Client: How does a small protein grip a surface where nonpolar side chains lie among histidines, charged groups and exposed backbone? My target, a CENP-V/GFA domain-containing protein from Rhodobacterales, offers that mixture to an 85-residue minibinder.

Target: MADGHSGRCLCGKVTYDTGGAPLWVTVCYCTFCQRATGADRMIEPIFERADFAFTGCAPAVYTLPSDGSGKDIHVHFCPDCGTKLALTFARWPDRLGIYIGTLDDPAAIPVTPDNSKHIFVSEARPGTLLPAGFKTYERHASENDGTPLEPVVHDAPRATGT

Starting binder: KEYTLKSDEGEFKIKAEKDKDGYITKVILKDSKGNEQTLEQKKPKDYFKAPASDKFPKPIYADVYQDKDSILIIIYGLGEITIPK

Predicted starting complex, target first:
């Protein structure tokens, strides 16, 4: 039995396989991620490039510069149905993020306090509930040089923007 | 055959090599000084990679995707080009 997971677009033409566990899960509340998903946040499991492959039809790619670094971000999507599946990054070419909602099994990758970071919570829609026990950050989780920043961990759910 | 990628890092020449079945398996990158690096795909549909070398001190990653009319080549950190099938 393979340890990995599979995912697909709405129409099923673009598909992928992953390894069993991501490096971590980023939960991003920034306005870019809200617009990119059409939701209040993006939940993005991050994998090493070796632990991901497209398996069906090839995706199309939309490329734009990151607001922060100016380095290119590459949105991989199904050209037939529009579903976004994955992100690649000029800044981190050895890794890839998936849009968690494209997994075939919604339970395949749990989001836990140990494997995740909630970032850019300062940009969340007002009234968004941040979960208790999770690491949250007003903006980035680390300095530009990679030095980790200290999270805020709430002991009860906390509403943003209030 | 040989295409030009203009980048903030300089001008590069790109070639894509196909196998006998028509799939691209190598991307050859040449800088303005004529130094070459070959990016290879280890498995079908996988990403392309070249290890660090004397003239290219960081590993180089690429992706190659084709639609019905064209081939997109993304060379991470350098840029992307679209070439005809």

Consultant: It has to cover the nonpolar patches while finding partners for the polar groups it buries. The structures and binding effects here are computed, so treat them as plausible estimates rather than measurements. Each variant is compared with the parent sequence, the best design up to that point.

Client: What does K45S/Y61R/Q66I/I74Y do to the binder?

Consultant: It makes a far poorer predicted binder. In the parent sequence, loop residue K45 hydrogen-bonds to the target backbone at T55 and G56. From the binder's strands, Y61 rests on target P93 and D94, Q66 grazes A58, and I74 lies against V61 and H74. The variant cannot be placed reliably, and no single change can be blamed.

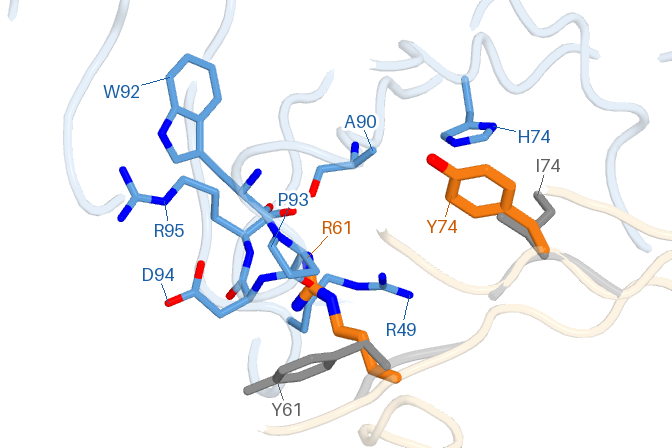
I74Y and Y61R are overlaid on the parent pose near target H74, P93 and D94, with old side chains gray, new ones orange and target residues blue. The close-ups each come from a single predicted structure, whose polar contacts are dashed; the text follows the consensus of the predictions, so the two can differ.

Client: What about Y47→R, in strand 5?

Consultant: The predicted effect is strongly negative. Binder Y47 lies against target R49, and with arginine there, no clear binding mode emerges. An aromatic ring is a good neighbor for arginine, whereas another positive charge probably repels it.

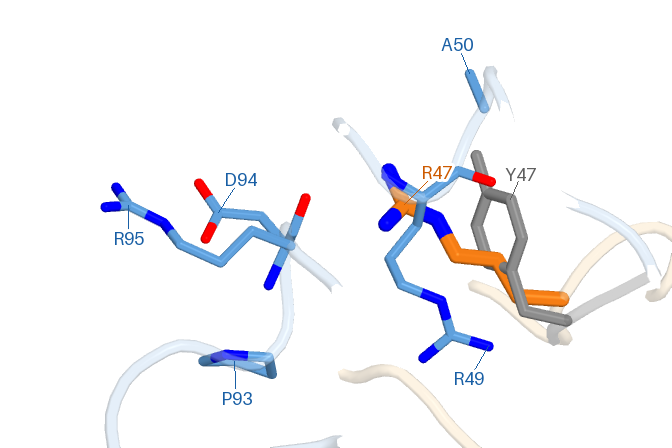
Y47→R is superimposed on the parent pose beside target R49, A50 and P93.

Client: How does K45G/L72V/I74L/E80N fare?

Consultant: It is predicted to bind much worse. Binder L72 and I74, in strand 7, normally cover target V61, while E80 in strand 8 hydrogen-bonds to target T63. Reshaping these side chains and loosening the loop with glycine could all hurt, but the new arrangement is too uncertain to tell.

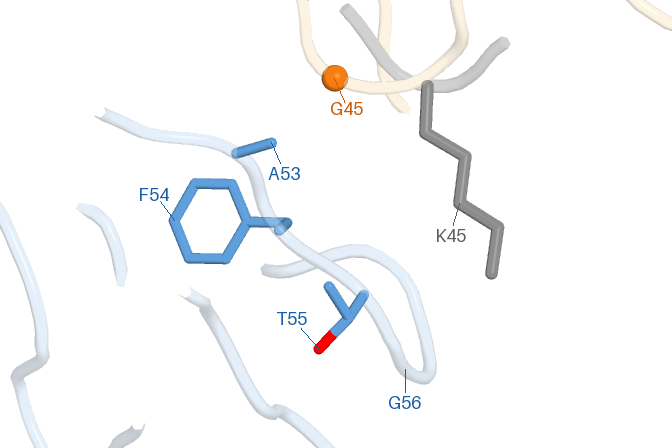
K45→G is shown on the parent pose, near target A53 through G56.

Client: And Y47→I?

Consultant: That is predicted to be very damaging. Isoleucine still touches target R49, though binder Y65 loses contact with target A58. Since an uncharged replacement also does badly, repulsion cannot be the whole story at this position. I infer that tyrosine's broad ring or its hydroxyl matters.

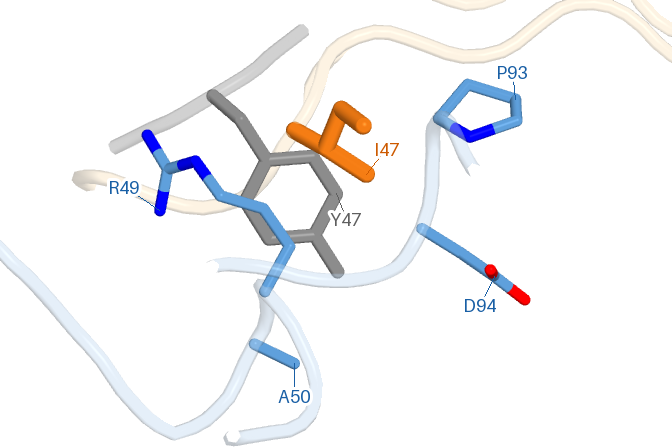
Y47→I appears with target R49, A50, P93 and D94.

Client: What happens with D46L/I74M/G77A/E80S?

Consultant: Together they are predicted to destabilize the complex greatly. Binder loop residues D46 and G77 only brush the target, D46 at F52 and A53, G77 at A90. The other changes alter the side chains meeting target V61, H74 and T63. Serine may be too short to reach T63, but without a trustworthy placement the cause stays open.

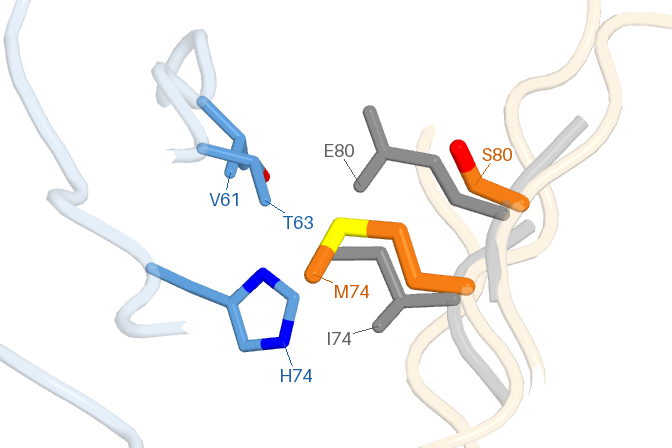
I74M and E80S are drawn with target V61, T63 and H74.

Client: And K45L/Y65F/L72N/I74G?

Consultant: This is a much poorer predicted binder, with no settled position on the target. Binder Y65, in strand 6, nestles among target F54, A58, P59, V61 and H76, hydrogen-bonding to H76. Phenylalanine lacks the hydroxyl for that bond, while asparagine and glycine remove nonpolar cover from V61. Any of these losses, or the loop change, may contribute.

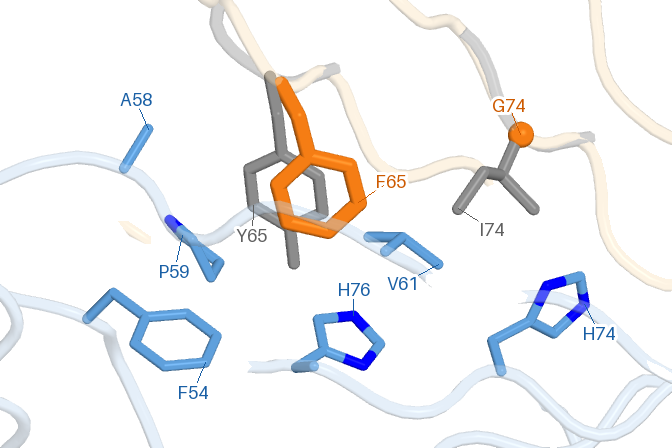
Y65F and I74G are overlaid on the parent pose near target F54, V61, H74 and H76.

Client: What is expected of Y65V/Q66W/Y76L/G77I?

Consultant: The predicted effect is again strongly negative. Binder loop residue Y76 contacts target H74, T88, F89 and P93 and hydrogen-bonds to T88. The variant removes both this tyrosine and Y65, and adds bulk beside each. Gaps and crowding are plausible, although there is no dependable structure to show them.

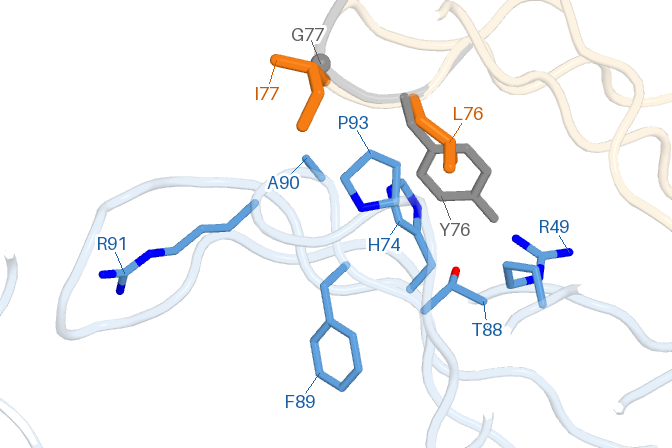
Y76L and G77I are placed on the parent pose beside target H74, T88, F89 and A90.

Client: How about K45I/D46Q/Y65H/L72F?

Consultant: It is predicted to bind worse. Binder I45 has no lasting contact, whereas lysine bonds to the target backbone. H65 keeps the bond to target H76 but loses A58 and V61, and F72 stays on target V61. There are gains too: Q46 bonds to the backbone of target F54, P44 meets target A50 and A53, and E80 bonds to target H74. The losses apparently outweigh them.

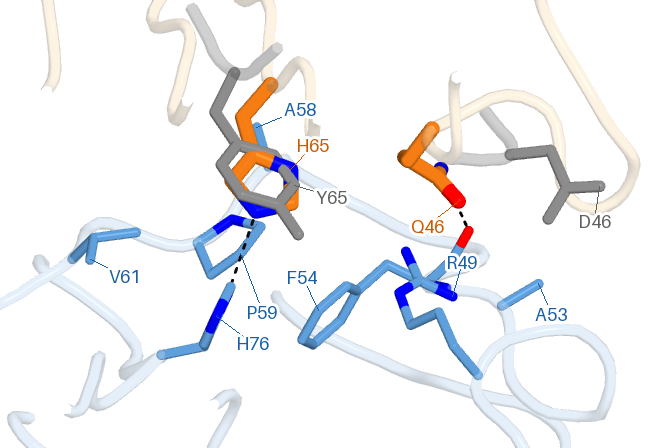
Y65H and D46Q are shown with target F54, P59, V61 and H76.

Client: What does Y61→H do alone?

Consultant: It is predicted to be severely damaging, leaving no convincing binding mode. The smaller, more polar ring may cover target P93 and D94 less well. Proline often favors an aromatic face such as tyrosine's.

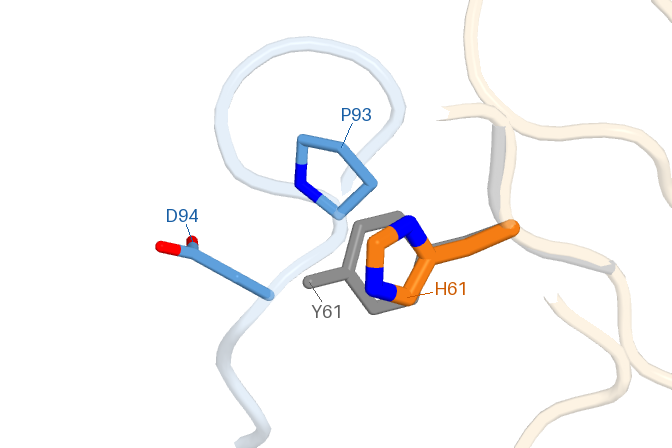
Y61→H is superimposed on the parent pose next to target P93 and D94.

Client: And I74→L alone?

Consultant: That variant is predicted to bind far worse. Leucine keeps contact with target H74 but loses V61, and binder K45 loses its bond to the backbone of target G56. The side chains are isomers, so the position of the branch seems to matter in this parent sequence.

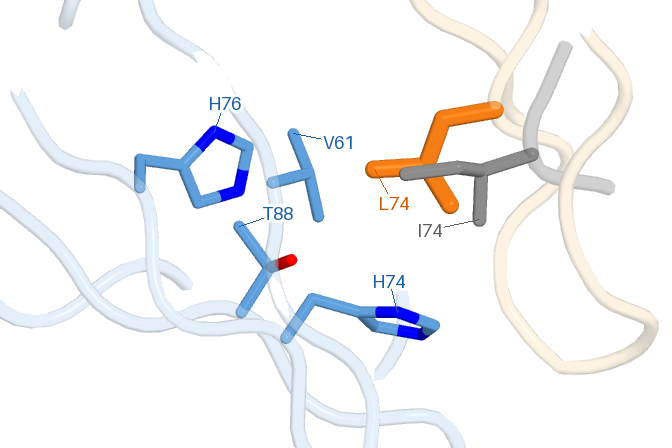
I74→L appears among target V61, H74, H76 and T88.

Client: What about P44→S, in the loop before strand 5?

Consultant: It is a better predicted binder and becomes the parent sequence. Proline has no persistent contact, whereas serine touches target A50 and hydrogen-bonds to R49 and the F52 backbone. Binder K45 trades its backbone bonds at target T55 and G56 for F54, Y47 bonds to the backbone of target P93, and Y65 loses target A58. Serine has a hydroxyl and a backbone NH that proline lacks, which probably helps seat the loop.

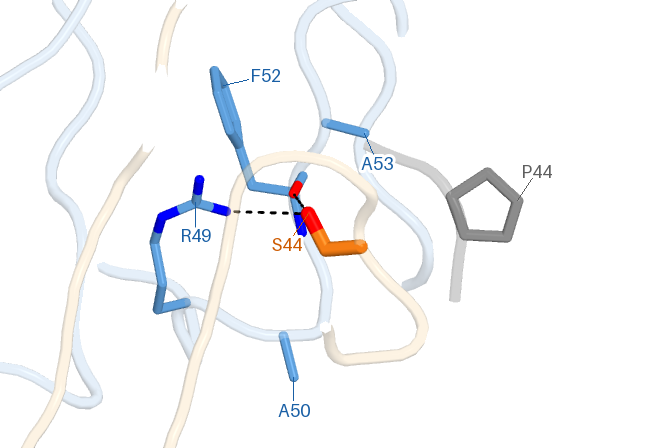
P44→S is shown near target R49, A50 and F52, with the old binder laid onto the new pose.

Client: With S44 in place, what does I24V/K42Q/S53D/I74L do?

Consultant: It is predicted to be tolerated, with about the same binding, so the parent sequence stays. Binder loop positions 24, 42 and 53 have no stable contact before or after. L74 again loses target V61 and keeps H74. Binder K43 gains contact with target A50, while Y47 loses its bond to target P93. Perhaps S44 makes leucine easier to accommodate, though the accompanying changes prevent a clean comparison.

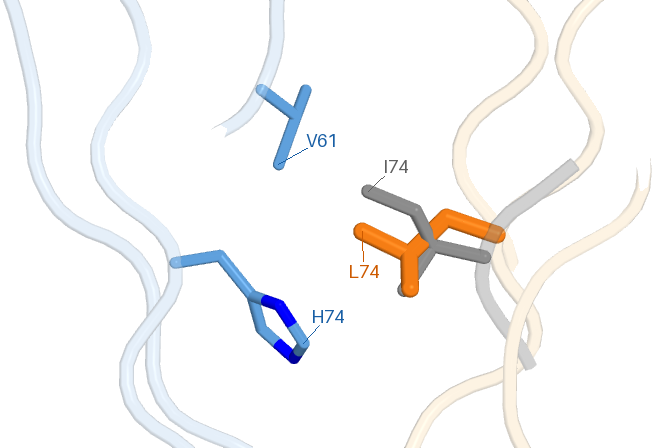
I74→L is drawn beside target V61 and H74.

Client: And K45P/D46Q/D63E/I74L?

Consultant: The predicted effect is positive, and all four changes carry forward. Binder P45 rests on target A53, while Q46 takes over from K45 in bonding to the backbone of target F54. In strand 6, E63 keeps aspartate's salt bridge to target R49 and adds hydrogen bonds to H76 and T88, presumably through its longer reach. L74 touches target H74 but not V61. Binder Y47 gains a bond to target D94, while Y76 loses its packing against target T88 and E80 its bond to target T63. The credit belongs to the combination.

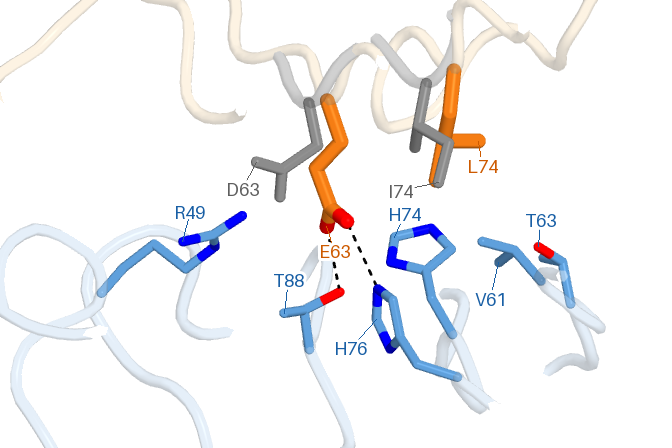
D63E and I74L are shown with target R49, V61, H74, H76 and T88.

Client: What does Q66→E do, in strand 6?

Consultant: The predicted effect is neutral, and the change is not kept. Either side chain only skims target A58, so the new charge probably has little to interact with.

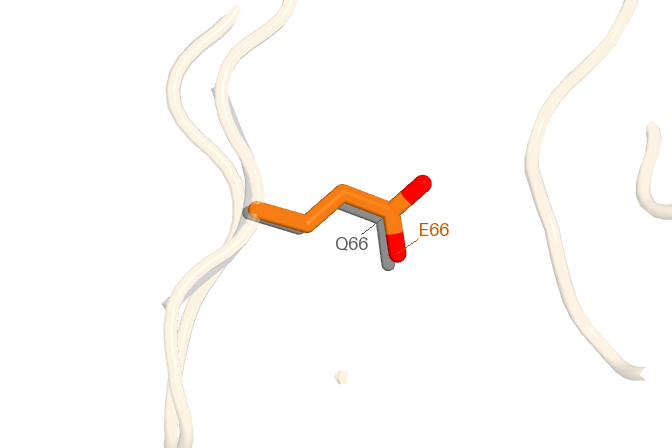
Q66→E is shown with no target residue near enough to draw.

Client: And L72→N?

Consultant: It is predicted to destabilize the complex severely. Binder L72 covers target V61, and the variant has no reliable placement. A polar amide is probably a poor partner for valine's hydrocarbon surface.

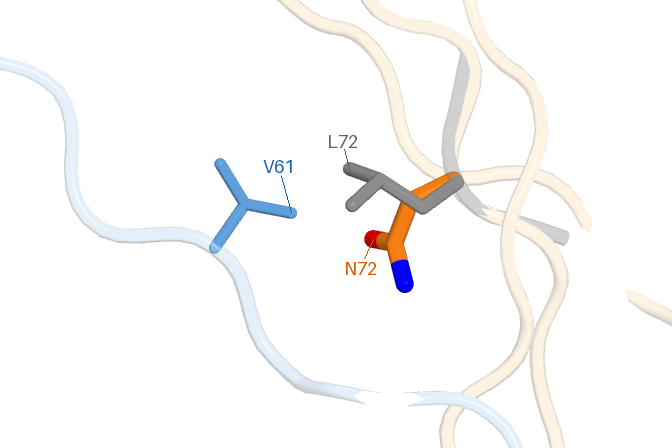
L72→N is overlaid on the parent pose beside target V61.

Client: Which design comes out best overall?

Consultant: The one carrying P44S/K45P/D46Q/D63E/I74L. It is predicted to bind far better than the start, and its confidently modelled interface also includes a salt bridge from binder K43 to target D51.

Final binder: KEYTLKSDEGEFKIKAEKDKDGYITKVILKDSKGNEQTLEQKKSPQYFKAPASDKFPKPIYAEVYQDKDSILILIYGLGEITIPK

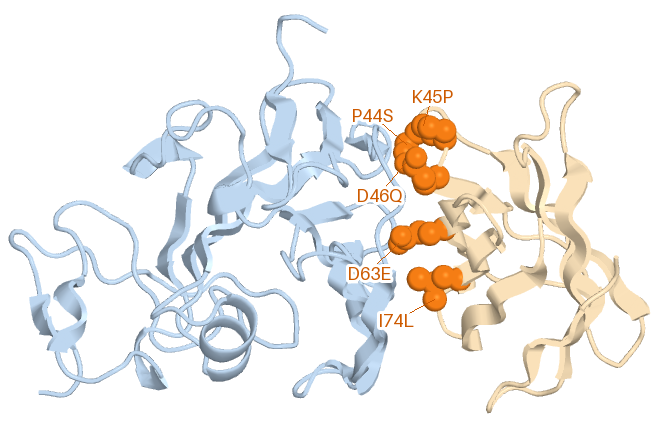
The whole final complex shows the target in pale blue and the binder in pale orange, with side chains that differ from the start as orange spheres.

Client: So what does this target want from a binder?

Consultant: The predictions favor a loop that hydrogen-bonds to the target backbone at F52 and F54. Serine at binder position 44 has the clearest support. P45 and Q46 are favored as part of a set with E63, whose long acidic side chain links target R49, H76 and T88.

They also favor tyrosine at binder position 47, against target R49, and at 61, against target P93, with nonpolar leucine at 72 over target V61. Binder Y65 and Y76 combine broad packing with hydrogen bonds, although neither is changed alone. Leucine at 74 depends on context, so it is not an automatic substitute for isoleucine.

The predictions argue against arginine or isoleucine at binder position 47, histidine at 61, asparagine at 72, and stripping several packing side chains at once. The peripheral position 66 can take glutamine or glutamate.